# A nanobody against a DUF192 domain-containing protein

Target, a DUF192 domain-containing protein from Pseudomonadota: MNHSDFKIGCEFTTLVGRWRCTDIGTRTIVAIRIDLVETRTIVDGHPVRRYLTQDEAELEGWFNGPPYVLAKVVFDEDGILECEPVRSGD

Starting nanobody, numbered sequentially along the chain: EVQLQASGGGLVQPGGSLRLSCAASGITFSSVDMSWYRQAPGKQREVVATISSDGGLYYQDSVEGRFTISRDMAKNTVYLQMNSLKPEDTAVYFCNAIEPYDIPIQYWGQGTQVTVSS

Here is the predicted structure of the unmutated complex.
């Protein structure tokens, strides 16, 4: 993809997974990973690791923002070239 | 340790109102997102409303305009005002806090039952 292809809220893929664009800079974009969400839940004082699918995380509100609670990743000019658009039927 | 105690559930008629409270200890509201979740029998738990650390608000589409999330910083308490209640609002309601780290950390309270029936 090229920088001009991105809009806030658009979805795209890389070799790592599936992403949603949250911000667009001059030559960069910012995204959160949406195909797999890792969290920790404290149960009786102990952290328990959780992994959520995209559908589970959407229902629990993990993609709500701004501000976003999930880690934000910056894609520079080289990173943007490795992004692929999400197509119907992909 | 972080503790969240939800209360204020009960049985109400359709069109009625309830106010849920979540008393929190061991957290500072300016550092976490606070949310109300609900889970109906046989359904997945879903977010209902969130008040972010900076005071930003989120509502699920089905409750927007009927439910209001708020917080009292002095009492360390989060509220959910539920108006115009419908039978589909019947669920166990949970209070939740999220600390935004590289891997976010959640804290859950015990649930309070809300039942909307004639």
């Amino acid at each position: 993809m090229n920088h001009s292809d991105f809009k806030i809220g658009c979805e795209f893929t890389t070799l790592v997974g599936r992403w949603r664009c949250t911000d667009i800079g001059t030559r960069t974009i910012v995204a959160i990973r949406i195909d797999l969400v890792e969290t920790r839940t404290i149960v009786d004082g102990h952290p328990v690791r959780r992994y959520l699918t995209q559908d589970e995380a959407e229902l629990e509100g993990w993609f709500n923002g701004p501000p976003y609670v999930l880690a934000k990743v910056v894609f520079d000019e080289d990173g943007i070239l490795e992004c692929e658009p999400v197509r119907s039927g992909d | 340790e972080v503790q969240l105690q939800a209360s204020g559930g009960g049985l109400v008629q359709p069109g009625g109102s309830l106010r849920l409270s979540c008393a929190a200890s061991g957290i500072t509201f300016s550092s976490v997102d606070m949310s109300w979740y609900r889970q109906a029998p046989g359904k997945q738990r879903e977010v209902v409303a969130t008040i972010s650390s900076d005071g930003g608000l989120y509502y699920q589409d089905s409750v927007e305009g009927r439910f209001t999330i708020s917080r009292d910083m002095a009492k360390n308490t989060v509220y959910l005002q539920m108006n115009s209640l419908k039978p589909e609002d019947t669920a166990v309601y949970f209070c939740n806090a999220i600390e935004p780290y590289d891997i976010p950390i959640q804290y859950w309270g015990q649930g309070t039952q809300v039942t909307v029936s004639s």

All structures and changes in binding were computed predictions, and none was checked by experiment.

## CDR3 along the target's strand

The first mutant was S52T+Y58W+P104I. In CDR2, S52 lay against target P67 and Y58 against target N64, while P104 in CDR3 made a backbone hydrogen bond with target R40 and touched target W62 and L70. For this mutant, the predicted strength of binding shrank sharply. It could not be placed reliably on the target, and no single edit could be blamed. The starting design remained the parent.

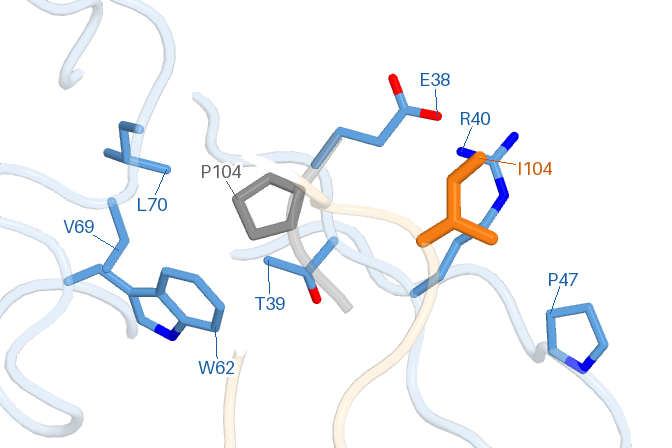
P104I overlaid on the parent's pose near target R40, W62 and L70, with the old side chain gray, the new one orange and target residues blue. Each close-up shows one of several predicted models, with close polar atoms joined by dashes; a bond that most other predictions lack is treated as absent in the text.

D33G+D102V+P104N replaced the same proline, along with D33, which touched target V69, and D102, which grazed target A71. With these edits, the modelled association seemed to deteriorate greatly, and they were dropped. No dependable pose emerged. Proline restricts the backbone, so its loss may have loosened CDR3, although the other edits could also have contributed.

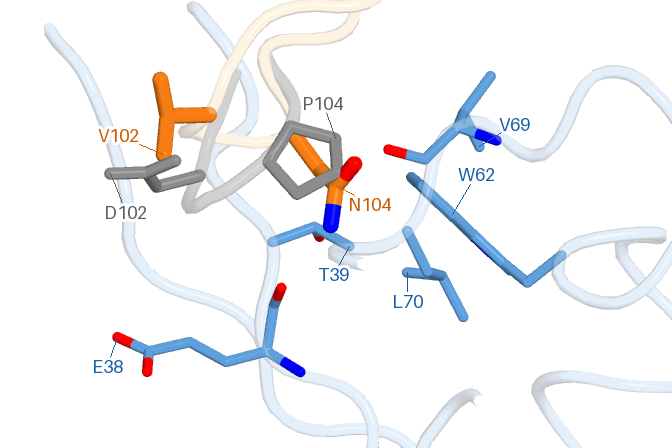
P104N and D102V overlaid on the parent's pose, near target W62, V69 and L70.

D33V+P104N+I105Y again changed D33 and P104, plus I105, which rested on target I42. This mutant was of interest because it was predicted to impair binding. Its placement was uncertain, and the parent was kept. Every mutant lacking P104 fared worse, which suggested a role for the proline, but it was never edited alone.

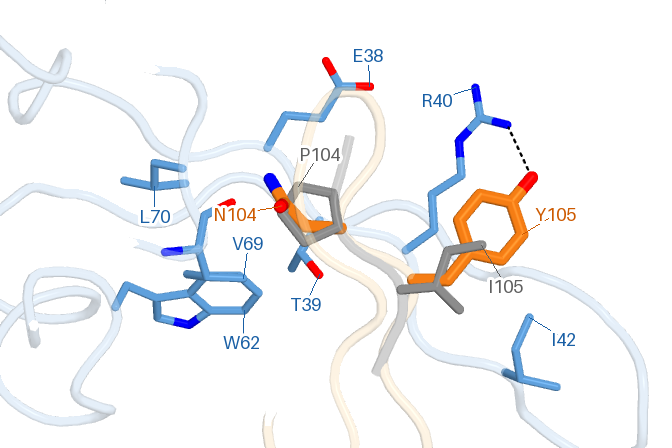
P104N and I105Y beside target R40, I42 and W62.

I105E exchanged the hydrophobic side chain on target I42 for an acidic one. Predicted binding stayed put, and the edit was not adopted. E105 gave up target I42 and instead lay along target R40, forming a salt bridge with it. The new ion pair probably made up for the lost hydrophobic contact.

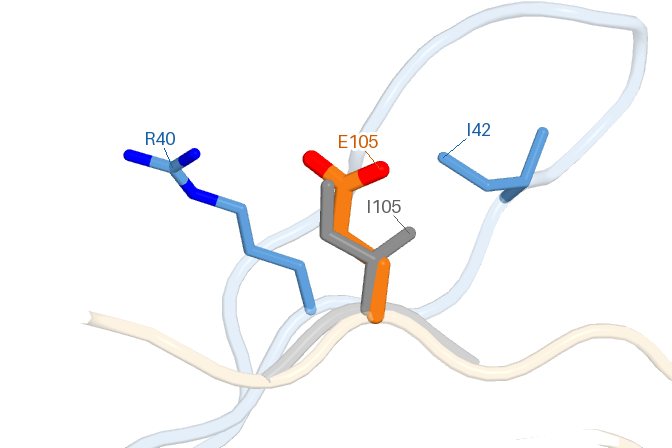
I105E beside target R40 and I42.

## The patch around target V69

The binder was next changed by D54V+P100W+Y107I, at residues that touched target P67, V69 and I42, respectively. What followed was a severe impairment of computed binding, so the parent stood. The mutant had no trustworthy pose. Tryptophan may have been too bulky beside target V69, but its effect could not be separated from those of the other edits.

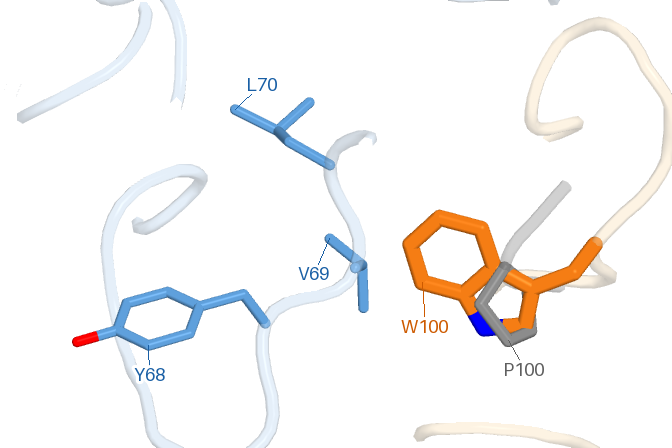
P100W overlaid on the parent's pose, near target Y68, V69 and L70.

P100I changed only the proline that touched target V69. After this edit, the binder showed roughly the same predicted affinity as the parent, which was retained. I100 still touched target V69, although the binder's Q106 lost its hydrogen bond to target R50. The contact with the valine apparently did not require a proline ring.

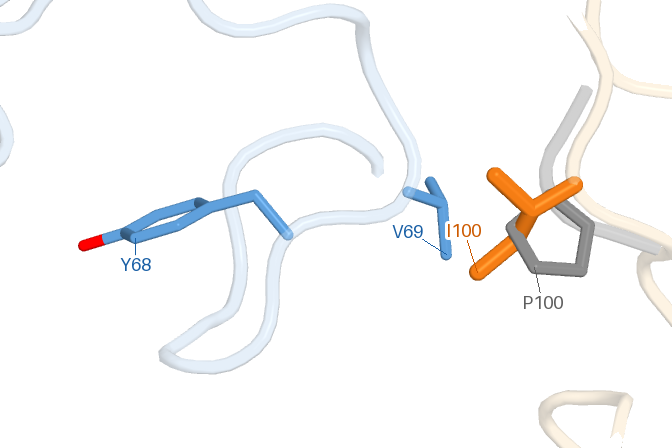
P100I beside target Y68 and V69.

D54Y+I98F+I103N altered D54, next to target P67; I98, against target W62 and V69; and I103, along target E38, T39 and R40. For this mutant, the computed strength of binding fell steeply, and it was set aside. Its contacts could not be established. A larger ring at 98 or a polar group at 103 could each have spoiled a close fit.

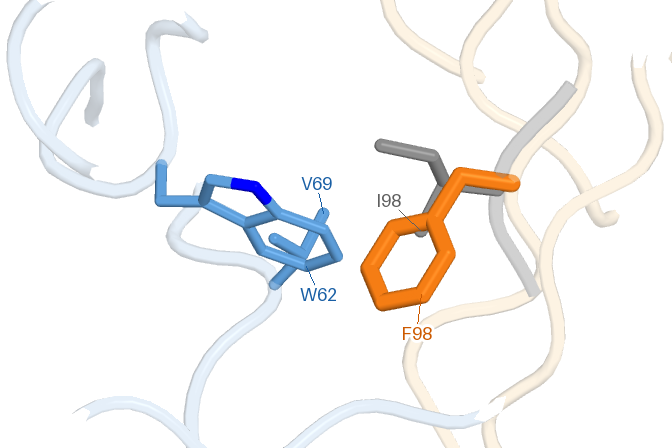
I98F overlaid on the parent's pose, against target W62 and V69.

I98H changed just the isoleucine that sat against target W62 and V69. With this edit, the predicted association seemed to weaken, and I98 stayed. No clear binding mode was found. Histidine is flatter and more polar than isoleucine, and probably suited this hydrophobic patch less well.

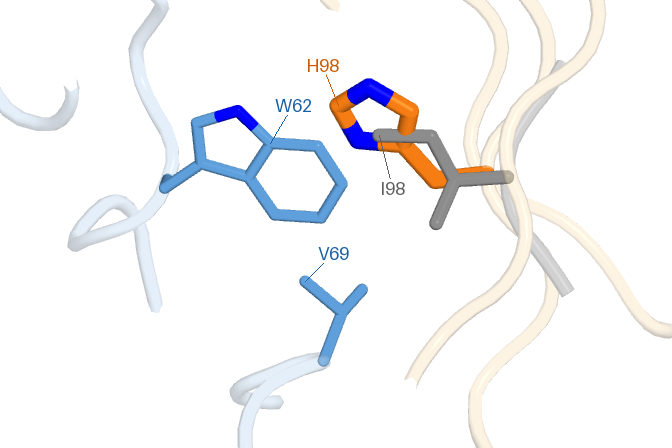
I98H against target W62 and V69.

## Contacts near target E38 and P67

I103R put a long, positive side chain where isoleucine had lain along target E38, T39 and R40. The edit merited a look because it reduced modelled binding despite the nearby glutamate. The pose was uncertain, and the edit was dropped. The fit of the branched hydrophobic side chain may have mattered more than a possible charge pair.

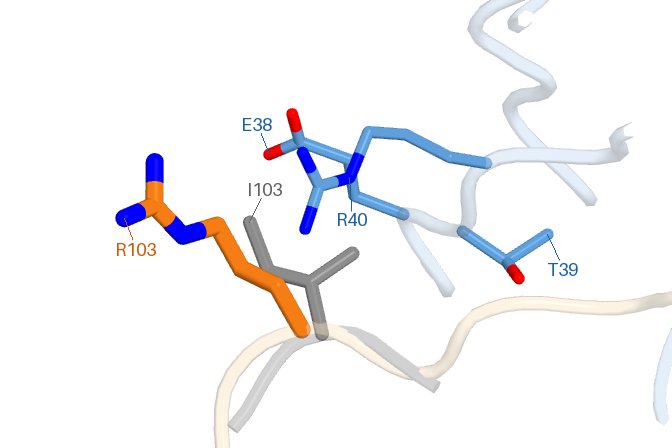
I103R beside target E38, T39 and R40.

G56I added a side chain at a CDR2 glycine that had no consistent contact with the target. Predicted binding went up, and this mutant became the parent. I56 reached target P67, which the binder's S52 and D54 already touched. Covering more of that nonpolar ring was the likely benefit.

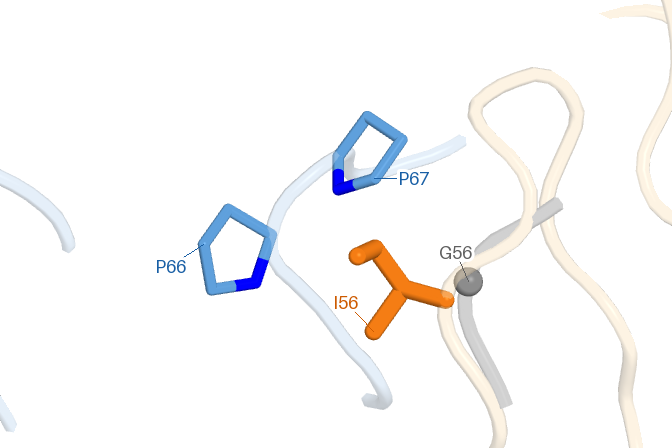
G56I beside target P66 and P67.

## CDR3 opposite target R50

The new parent was changed by Q106E. Q106 had made backbone hydrogen bonds with target R40 and I42, bonded to target T41 and R50, and leaned on target W62. What followed was a large predicted impairment, and the edit was not kept. No reliable pose was available to explain it. Glutamate's side chain cannot donate hydrogen bonds as glutamine's does, and its charge may have been poorly accommodated in this parent.

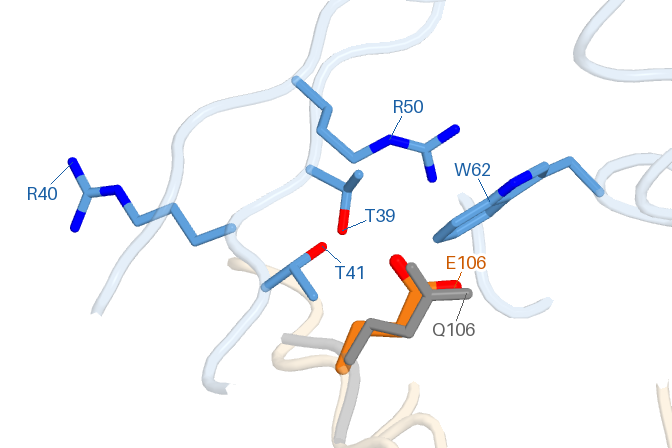
Q106E overlaid on the parent's pose, among target T41, R50 and W62.

D33P+P100N+Q106E combined that edit with changes to D33 and P100, both of which touched target V69. After these edits, the binder showed a large gain in predicted affinity and became the parent. P33 kept the contact with target V69, whereas N100 only brushed it. E106 formed a salt bridge with target R50, hydrogen-bonded to target T39 and nestled against target T41 and W62, though it lay near the like charge of target E60. It retained the backbone bond to target R40 but not the one to I42, and the binder's P104 lost touch with target L70.

Since Q106E alone had done badly, the gain depended on D33P, P100N or both. Adding a proline to CDR1 and removing one from CDR3 may have reshaped the loops so that the glutamate could pair favorably with target R50.

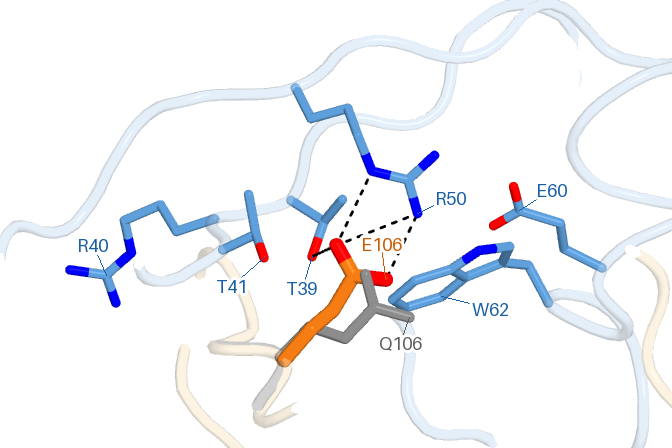
Q106E among target T39, T41, R50, E60 and W62.

E106A cut back the side chain that engaged target T39, T41, R50 and W62. For this mutant, the expected strength of binding shrank greatly, and E106 stayed. The complex could not be modelled with confidence. Alanine can form neither a salt bridge nor a side-chain hydrogen bond, and this parent probably relied on those interactions and the packing around them.

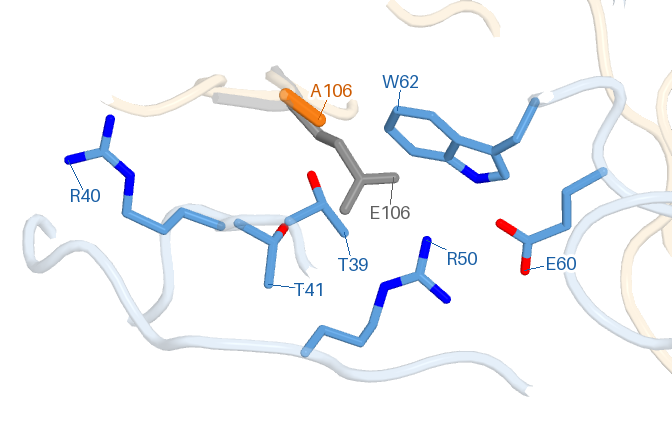
E106A overlaid on the parent's pose, near target T39, R50 and W62.

## CDR2 at the target's loop and CDR3 at its strand

S52G removed the small side chain that touched target P67. With this edit, the computed association seemed to deteriorate, and the parent was kept. G52 made no lasting contact with the target. Elsewhere, the binder's R45 gained a salt bridge with target E60 and N100 settled against target V69. These gains apparently did not offset the lost contact or the added flexibility of glycine.

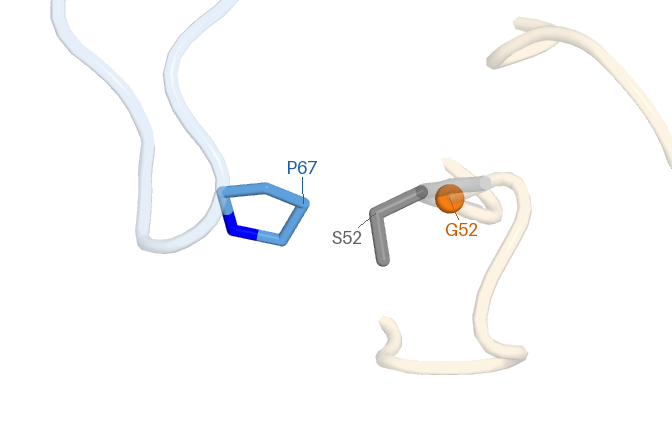
S52G beside target P67.

I103K replaced the isoleucine that lay along target E38, T39 and R40 and, in this parent, also made a backbone hydrogen bond to that arginine. The mutant was instructive because it was predicted to impair binding severely, and I103 was retained. K103 formed a salt bridge with target E38 but lost target T39 and R40. As with arginine earlier, a positive charge seemed a poor substitute for close packing along the strand.

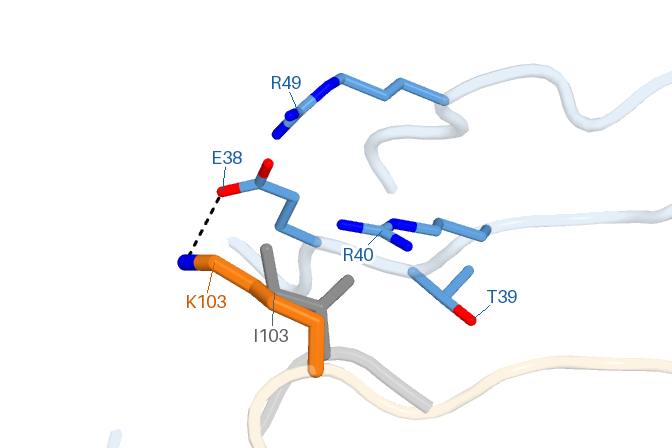
I103K beside target E38, T39 and R40.

S52R+D54S+E106Q changed S52 and D54, both against target P67, and restored glutamine where E106 had paired with target R50. Predicted binding went far down, and the edits were rejected. No convincing pose was obtained. Loss of the salt bridge and crowding by arginine at 52 were both plausible causes, but this mutant could not distinguish them.

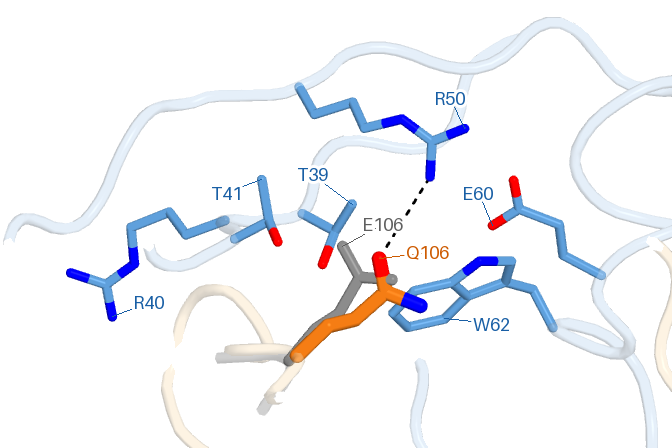
E106Q among target T39, R50, E60 and W62.

## The interface as a whole

The best design carried D33P+G56I+P100N+Q106E and was predicted to bind far better than the starting nanobody. Its interface was modelled with moderate confidence.

Final sequence: EVQLQASGGGLVQPGGSLRLSCAASGITFSSVPMSWYRQAPGKQREVVATISSDGILYYQDSVEGRFTISRDMAKNTVYLQMNSLKPEDTAVYFCNAIENYDIPIEYWGQGTQVTVSS

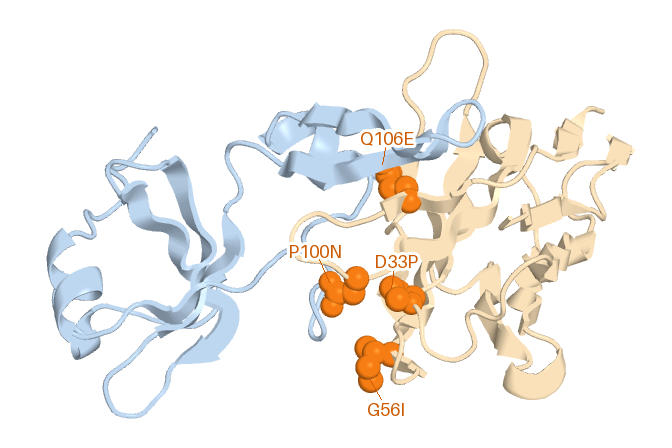
The final complex, with the target pale blue, the binder pale orange and the side chains of D33P+G56I+P100N+Q106E as orange spheres.

The predictions favored a CDR3 that ran along target residues E38 to I42 and bonded to that strand through its backbone. Isoleucine was preferred at binder position 103, and also at 98, against target W62 and V69. P104 appeared worth keeping, although it was never tested alone. Glutamate at 106, paired with target R50, was favored only in the company of P33 and N100. There was more freedom at 105, which accepted isoleucine or glutamate, and at 100, which did not need proline.

Around target P67, the predictions favored serine over glycine at binder position 52 and isoleucine over glycine at 56, although the I56 contact was no longer evident in the final model. The binder's Y58 lay along target N64 to P66, while framework residues Y37, Q44, E46 and V47, none of them edited, covered target L59 to G61.

The changes to avoid, by these predictions, were histidine at 98, a positive side chain at 103, trimming the side chain at 52 or 106, and glutamate at 106 without the accompanying loop edits. A new salt bridge was not enough where it came at the cost of close packing.